Client: The target is a cupin 2 conserved barrel domain-containing protein from unclassified Chloroflexota, possibly just one domain: MPGLMKKNLDAPDETMSYPDGSRAQMLALGESFVARSTLLPGWSWDTQVRRYGGGPSCPMTHREYVVSGRIRYVFDDGSEAEAQPGDHLLIPPGHRGAVIGGEPCVLLDW

My starting antibody Fv is: VH: EVQLVQSGAEVKKPGESLRISCKGSGYEFTFGSITWVRQMPGKGLEWMGRINTNNSRTNYSPSFQGHVTISADKSISTAYLQWSSLKASDTAMYYCARANTFDFYAIDYWGQGTLVTVSS VL: DIQMTQSPSSLSASVGDRVTITCRASQSIDNHLNWYQQKPGKAPKLLIYAASYRESGVPSRFSGSGSGTDFTLTISSLQPEDFATYYCQQSYFFIRYTFGQGTKVEIK

Folding the sequences together gives this model.
Amino acid sequence: MPGLMKKNLDAPDETMSYPDGSRAQMLALGESFVARSTLLPGWSWDTQVRRYGGGPSCPMTHREYVVSGRIRYVFDDGSEAEAQPGDHLLIPPGHRGAVIGGEPCVLLDW
Amino acid sequence: EVQLVQSGAEVKKPGESLRISCKGSGYEFTFGSITWVRQMPGKGLEWMGRINTNNSRTNYSPSFQGHVTISADKSISTAYLQWSSLKASDTAMYYCARANTFDFYAIDYWGQGTLVTVSS
Amino acid sequence: DIQMTQSPSSLSASVGDRVTITCRASQSIDNHLNWYQQKPGKAPKLLIYAASYRESGVPSRFSGSGSGTDFTLTISSLQPEDFATYYCQQSYFFIRYTFGQGTKVEIK
């Protein structure tokens, strides 16, 4: 039965950890999920995922919001886009991200 | 080459305990999740539960919660599935498999399976 | 939990036929849908991930499509080695997966 359901990303259902100490904290809530990624400077798909057995690009669709920091996306067709705080993105499959600059990039995904 | 090698077939009686194993190689064991899948004779695949091999967090299907225990020893890259008291209905093939923890991908590598026979 | 319903439960087809298997989720799972092939006596093998991406080494006659709740696995020209049972599986809830009941493909 639907009613108020409350969880907090500081007490996640799951934490995915990257070799560089970046992480994604994830919650399953009702019929959906939400994730908060904290990606450290120097984080990229190529260095933290592909190098450790992931595919050449992310095959998932992301509905994403940039909370802080900046990130660049490169797509399989060679196009690129940069995102900054306040950007709300619908990211198609076939992308590779890389954190830009010296500050962590914090993202929300759902 | 990623490999998951499971322990050998088991023949048991109801009420006995059992622990079967799944050893991963060819990848960093702590960057994945190990899931366990049951296949009863002539039936389909049933997800039983998983363990995050980095932080040891487990999640179980409601059908298996309280009946089995999933654990891992990351020092030897091995996950375990354990029963404290087997039932005849536990007769099945049991697969371990790697679930990609990056971006929620599929179960990309499967062990060869462990046949567990529990005779009444 | 998300229910995954496959159709048909079984089918018979000839070598060279186009075969289509469908999978329906009880709620939207975006493209978090995977397909597996299992031959008798063998472990399952990943064919398609993220609804439409072919796993390395999988022949191009296998393709997947769909998003949301309705998904399709297509074998464009059935080969003798494609005799197997096919399963869809959702990975939307990353801590609790669900398989479809399977579709057995038999060669006429």

Where does it sit?

Consultant: Across the target's D13 to Y18 strand, nearby strand residues including M26, F33 and R63, and loops around P59 and P93. H: and L: mark the antibody's heavy and light chains, each numbered sequentially; unprefixed residues are the target's. All structures and binding outcomes here are computed, with no experiment behind them.

Client: What about F to Y at position H:31 with D to R at L:30?

Consultant: The modelled interface holds level, so the start remains the running best. H:Y31 keeps P19 but loses Y52. L:R30 replaces a salt bridge to R63 with like charges, perhaps offset by its hydrogen bond to the W110 backbone.

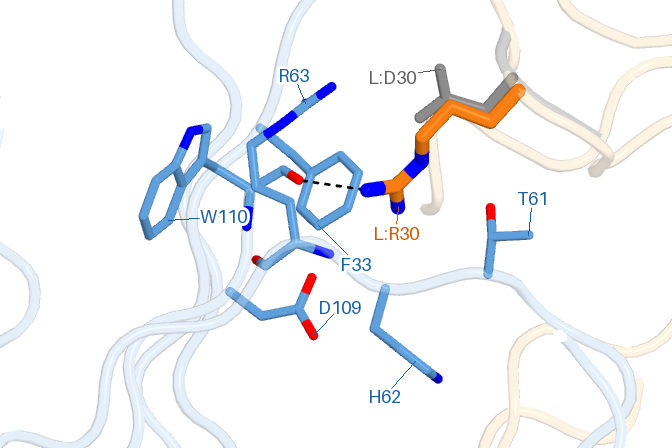
D to R at L:30 near R63 and W110, with the old side chain gray, the new orange and target residues blue. The close-ups each come from a single predicted structure, whose polar contacts are dashed; only those that persist from model to model count as bonds in the text.

Client: F to E at H:31 and Y to W at H:105?

Consultant: This variant is predicted to weaken binding. H:W105 reaches M26, but H:E31 gives up the ring's packing on P19 and Y52, and hydrogen bonds to the D13, T15 and E31 backbones disappear.

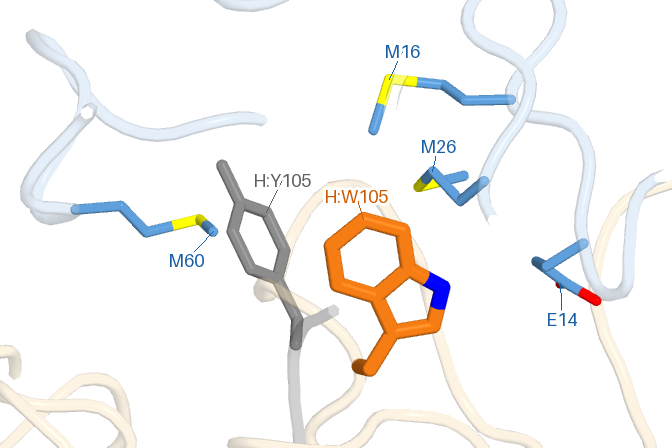
Y to W at H:105 near M16 and M26, with the old binder laid onto the new pose.

Client: F to V at H:102 and Y to T at L:53?

Consultant: The modelled interface deteriorates. H:V102 keeps V49 but loses M16 and Y18, while L:T53 leaves P59 and P93. Aromatic rings stack well against prolines, so that loss may matter.

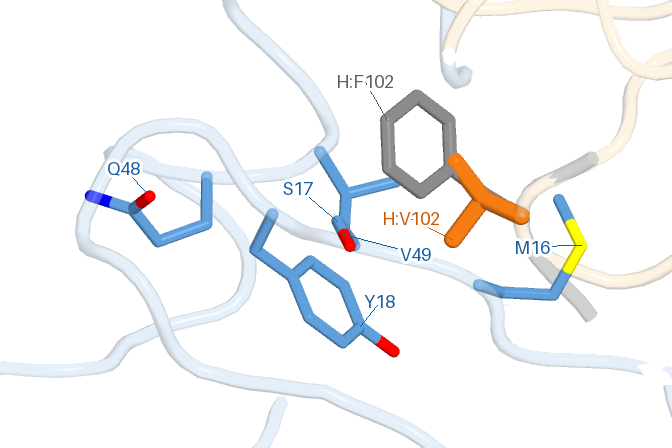
F to V at H:102 beside M16, Y18 and V49.

Client: S to F at H:33, I to V at L:29 and Y to W at L:53?

Consultant: The modelled interface improves, making this the running best. H:F33 gains packing on E14, and the broader L:W53 covers G94 as well as both prolines. L:29 makes no steady contact either way. The added packing probably helps, though no mutation is isolated.

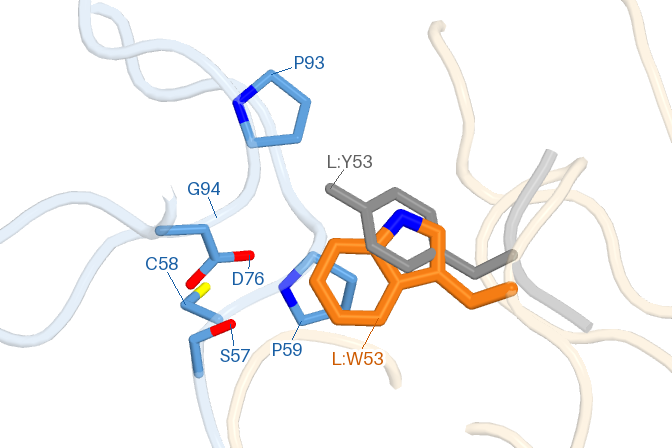
Y to W at L:53 beside P59, P93 and G94.

Client: From there, R to N at H:57 and T to F at H:101?

Consultant: Predicted binding stays about the same, and neither is kept. H:N57 trades a salt bridge with E14 for a hydrogen bond, while H:F101 adds Y18 to its M16 contact.

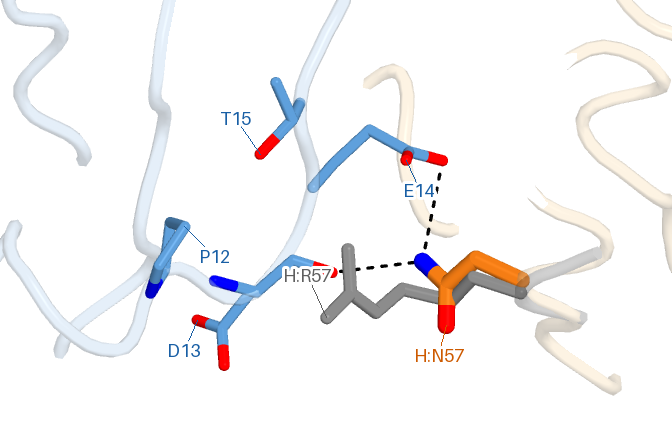
R to N at H:57 beside D13 and E14.

Client: N to L at H:100, F to G at H:102 and F to S at H:104?

Consultant: The modelled interface is essentially unchanged, so the running best stands. H:100 and H:104 only graze the target before and after. H:G102 gives up packing on Y18 and V49, suggesting that ring is dispensable.

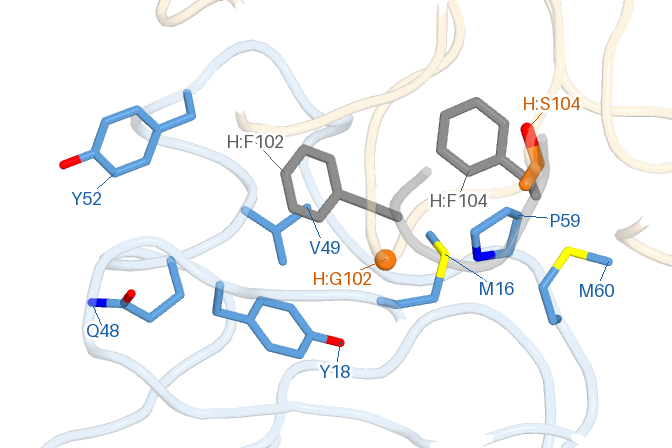
F to G at H:102 and F to S at H:104, near Y18, V49 and M60.

Client: F to L at H:102, D to A at L:30 and F to Y at L:94?

Consultant: Weaker binding is predicted. H:L102 loses V49, and L:A30 cannot pair with R63. L:Y94 keeps M26 and gains F33 but leaves D13, E14, L27 and A28; its hydroxyl may suit this partly hydrophobic patch poorly.

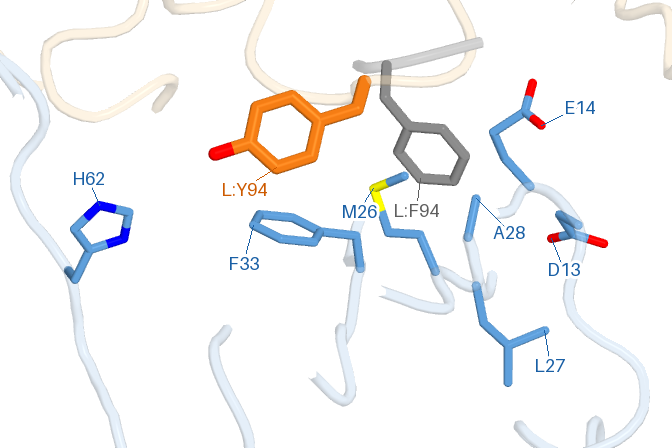
F to Y at L:94 among E14, M26, A28 and F33.

Client: N to A at H:52 and W to F at L:53?

Consultant: The modelled interface deteriorates sharply. Alanine cannot make H:N52's hydrogen bonds to E14 and the T15 backbone, and H:N55 also releases E14. L:F53 covers only P59. Two separate anchors seem to loosen together.

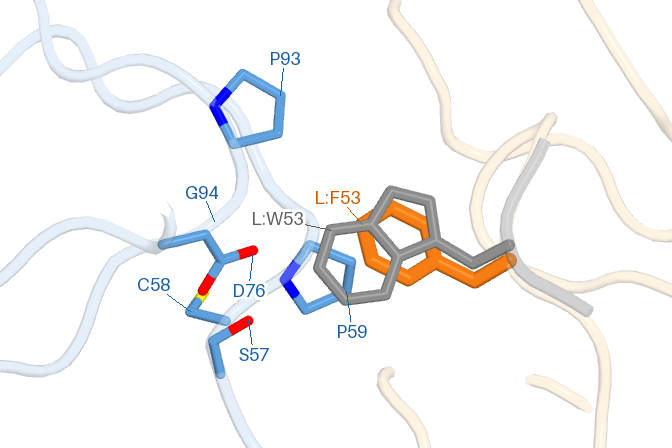
W to F at L:53 beside P59, P93 and G94.

Client: F to S at H:102, H to F at L:32 and W to L at L:53?

Consultant: These are predicted to weaken binding. L:F32 retains M60, H:S102 loses its packing, and L:L53 drops P93 and G94. Since an earlier variant tolerated glycine at H:102, the lost tryptophan is the likelier cause.

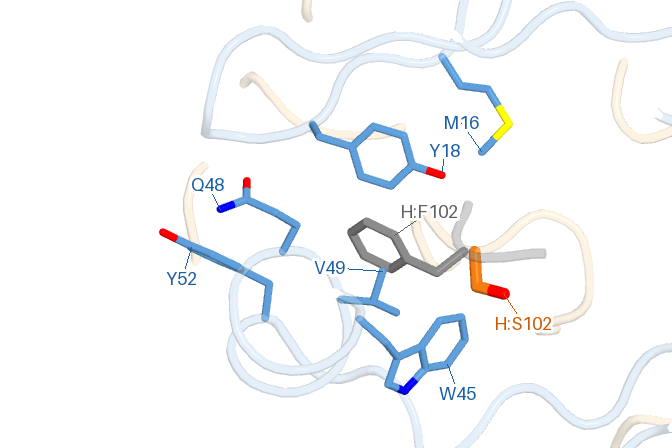
F to S at H:102 near Y18, W45 and V49.

Client: F to Y at H:31, R to N at H:57, N to D at L:31 and H to Y at L:32?

Consultant: Together they are predicted to strengthen binding, giving a new running best. L:D31 hydrogen-bonds to T61 instead of the P59 backbone, and L:Y32 spans F33 as well as M60. H:Y31 keeps P19, and H:N57 holds D13 and E14. Both heavy mutations appeared in neutral variants, which tentatively points to the light pair.

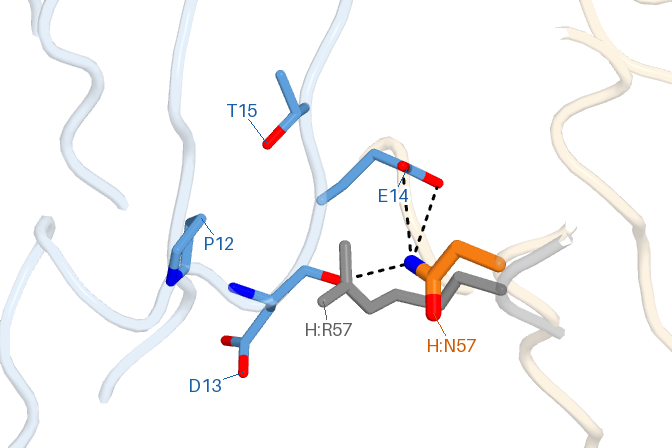
R to N at H:57 alongside D13, E14 and T15.

Client: Y to D at L:32 and F to H at L:94?

Consultant: The modelled interface deteriorates. Both positions lose F33, and L:H94 also leaves E14 and L27, though it picks up M16. These more polar side chains probably cover the hydrophobic surface less well.

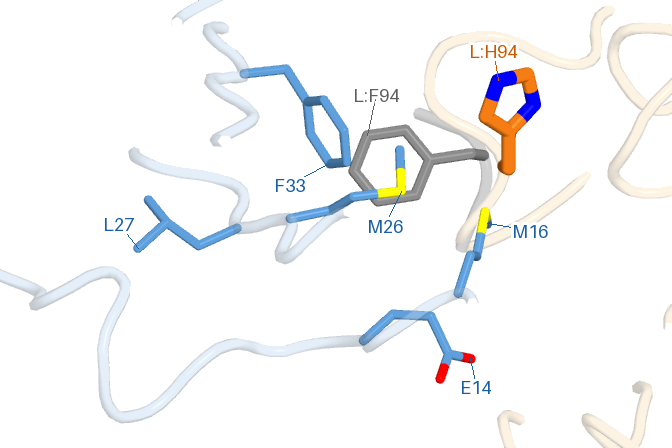
F to H at L:94 near M16, M26 and F33.

Client: R to I at H:50, N to Q at H:55, Y to F at H:105 and Y to F at L:32?

Consultant: Binding is predicted to weaken. H:I50 forfeits the salt bridge to E14, a plausible cause, and hydrogen bonds to D13 and T61 vanish elsewhere. H:55 stays marginal, H:F105 shifts from M16 to M26, and L:F32 keeps its packing.

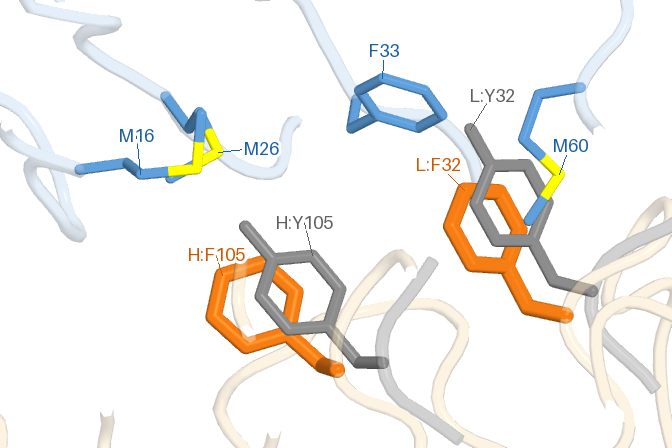
Y to F at both L:32 and H:105, near M16, M26, F33 and M60.

Client: N to D at H:54, N to S at H:55, F to Y at H:102 and Y to V at L:92?

Consultant: Here the modelled interface deteriorates. H:Y102 adds a hydrogen bond to the S17 backbone, but H:D54 loses its bond to S17 and L:V92 no longer reaches F33. H:S55 remains peripheral. The losses apparently outweigh the gain.

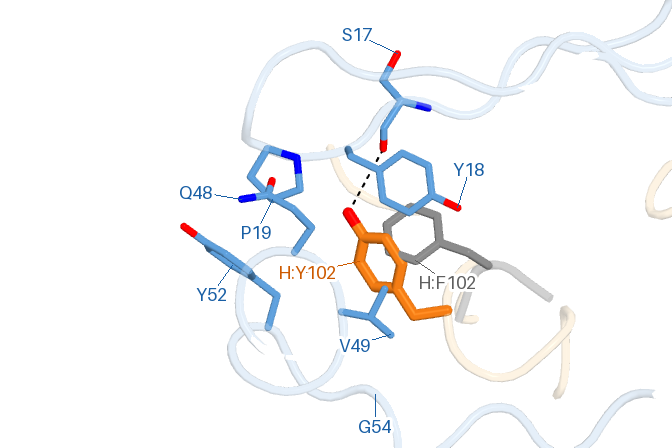
F to Y at H:102 beside S17, Y18 and V49.

Client: F to G at H:102 and F to N at L:93?

Consultant: Predicted binding hardly moves, and the running best stays. H:102 sheds packing on Y18 and V49, and L:93 on A28, E31 and S32. Neither ring appears essential.

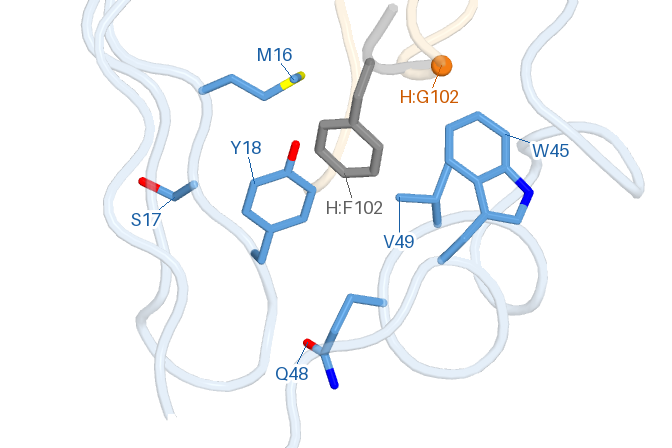
F to G at H:102 near Y18, W45 and V49.

Client: D to G at H:103 and F to S at H:104?

Consultant: The modelled interface improves, and this becomes the running best. Packing on W45, C58, P59 and M60 fades to glancing contact, while H:N55 regains its hydrogen bond to E14. The contacts explain little; removing a charge beside hydrophobic residues may help.

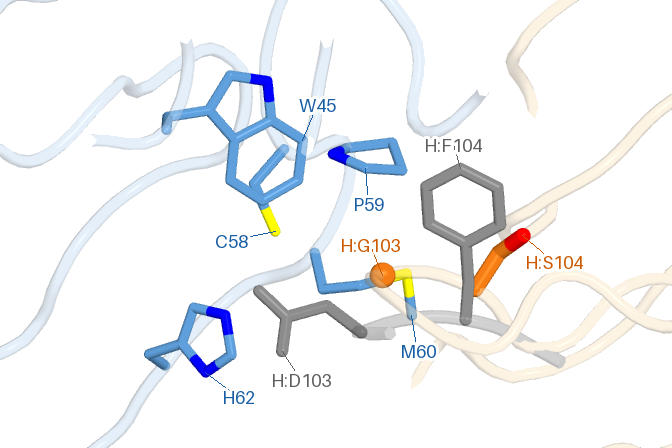
D to G at H:103 and F to S at H:104, near W45, C58, P59 and M60.

Client: N to H at H:52, T to D at H:101, A to L at L:50 and I to K at L:95?

Consultant: Far weaker binding is predicted, with no reliable placement on the target. Possibly histidine disrupts the bonds to E14 and T15, aspartate suits M16 poorly, or leucine crowds P59 and M60. L:I95 had only brushed D13.

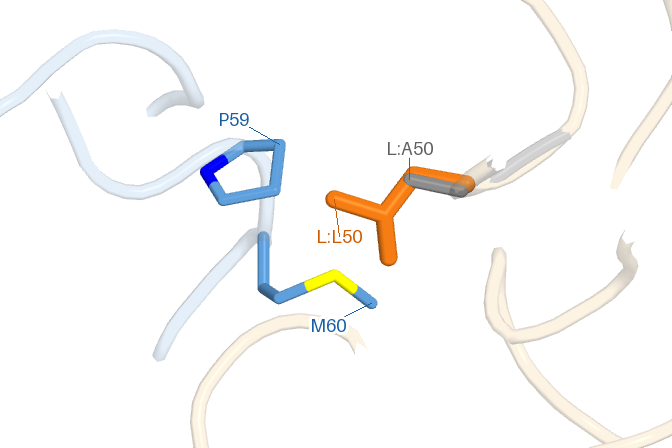
A to L at L:50 beside P59 and M60, with the variant laid onto the earlier design's pose.

Client: N to D at H:100, Y to L at H:105 and D to F at L:31?

Consultant: The modelled interface deteriorates. Both heavy positions had only faint contacts. L:F31 rests against T61 but cannot make aspartate's hydrogen bonds to its side chain and backbone, which may explain the decline.

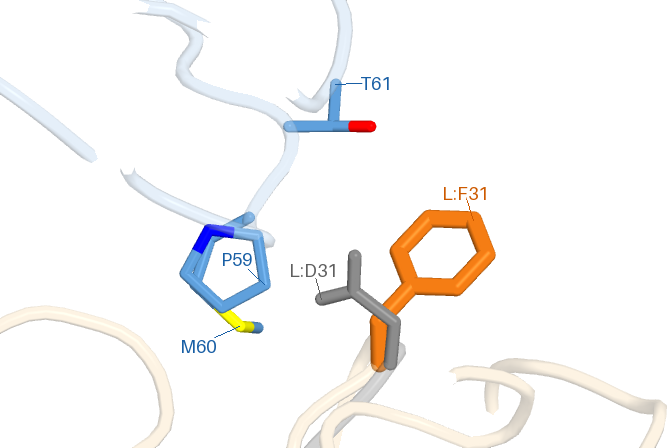
D to F at L:31 beside M60 and T61.

Client: N to D at H:100, T to P at H:101, G to R at H:103 and Y to M at L:32?

Consultant: This set is predicted to weaken binding. H:P101 keeps M16 and L:M32 keeps M60, while H:D100 and H:R103 add charges without firm partners. H:N55 loses E14, but no single cause stands out.

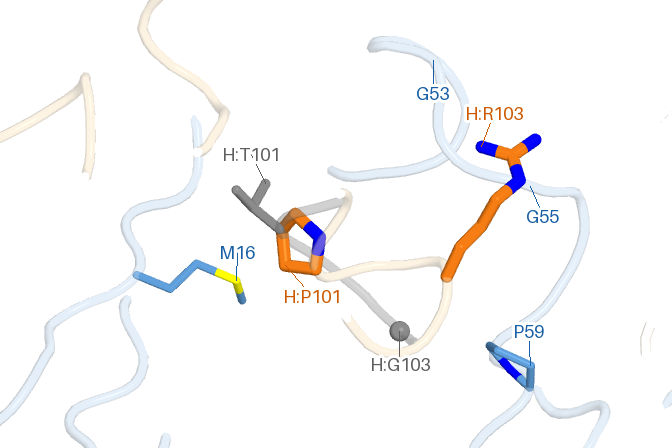
G to R at H:103 and T to P at H:101 near M16, G53 and P59, with the old binder laid onto the new pose.

Client: Which design is best overall?

Consultant: The one carrying H:Y31, H:F33, H:N57, H:G103, H:S104, L:V29, L:D31, L:Y32 and L:W53. Its modelled interface is confident and greatly improved over the start: VH: EVQLVQSGAEVKKPGESLRISCKGSGYEFTYGFITWVRQMPGKGLEWMGRINTNNSNTNYSPSFQGHVTISADKSISTAYLQWSSLKASDTAMYYCARANTFGSYAIDYWGQGTLVTVSS VL: DIQMTQSPSSLSASVGDRVTITCRASQSVDDYLNWYQQKPGKAPKLLIYAASWRESGVPSRFSGSGSGTDFTLTISSLQPEDFATYYCQQSYFFIRYTFGQGTKVEIK

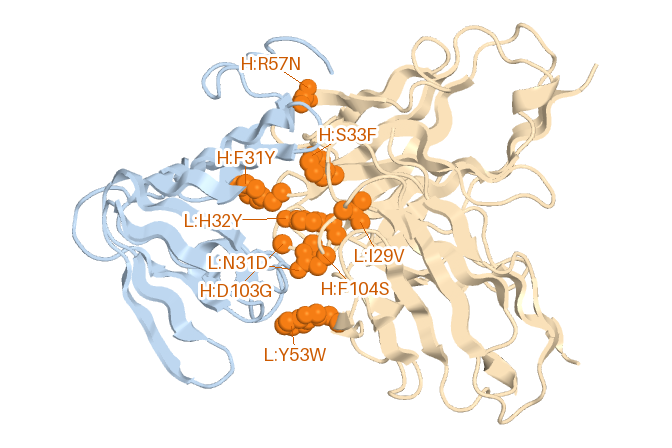
The final complex, with the target pale blue, the binder pale orange and changed side chains as orange spheres.

Client: So what does this target want?

Consultant: The predictions favor surrounding E14 with a positive charge at H:50, asparagines at H:52, H:55 and H:57, and phenylalanine at H:33. They favor tryptophan at L:53 over P59, P93 and G94, a small L:50, and aspartate at L:31 for T61. Aromatics at L:32, L:92 and L:94 suit M60, F33 and M26. H:103 and H:104 do well small and uncharged, while the rings at H:102 and L:93 look optional.

Most mutations came in groups, so individual roles are inferred. Still, the predictions argue against replacing H:N52 or H:R50, shrinking L:W53, making L:94 more polar, or adding charges without partners.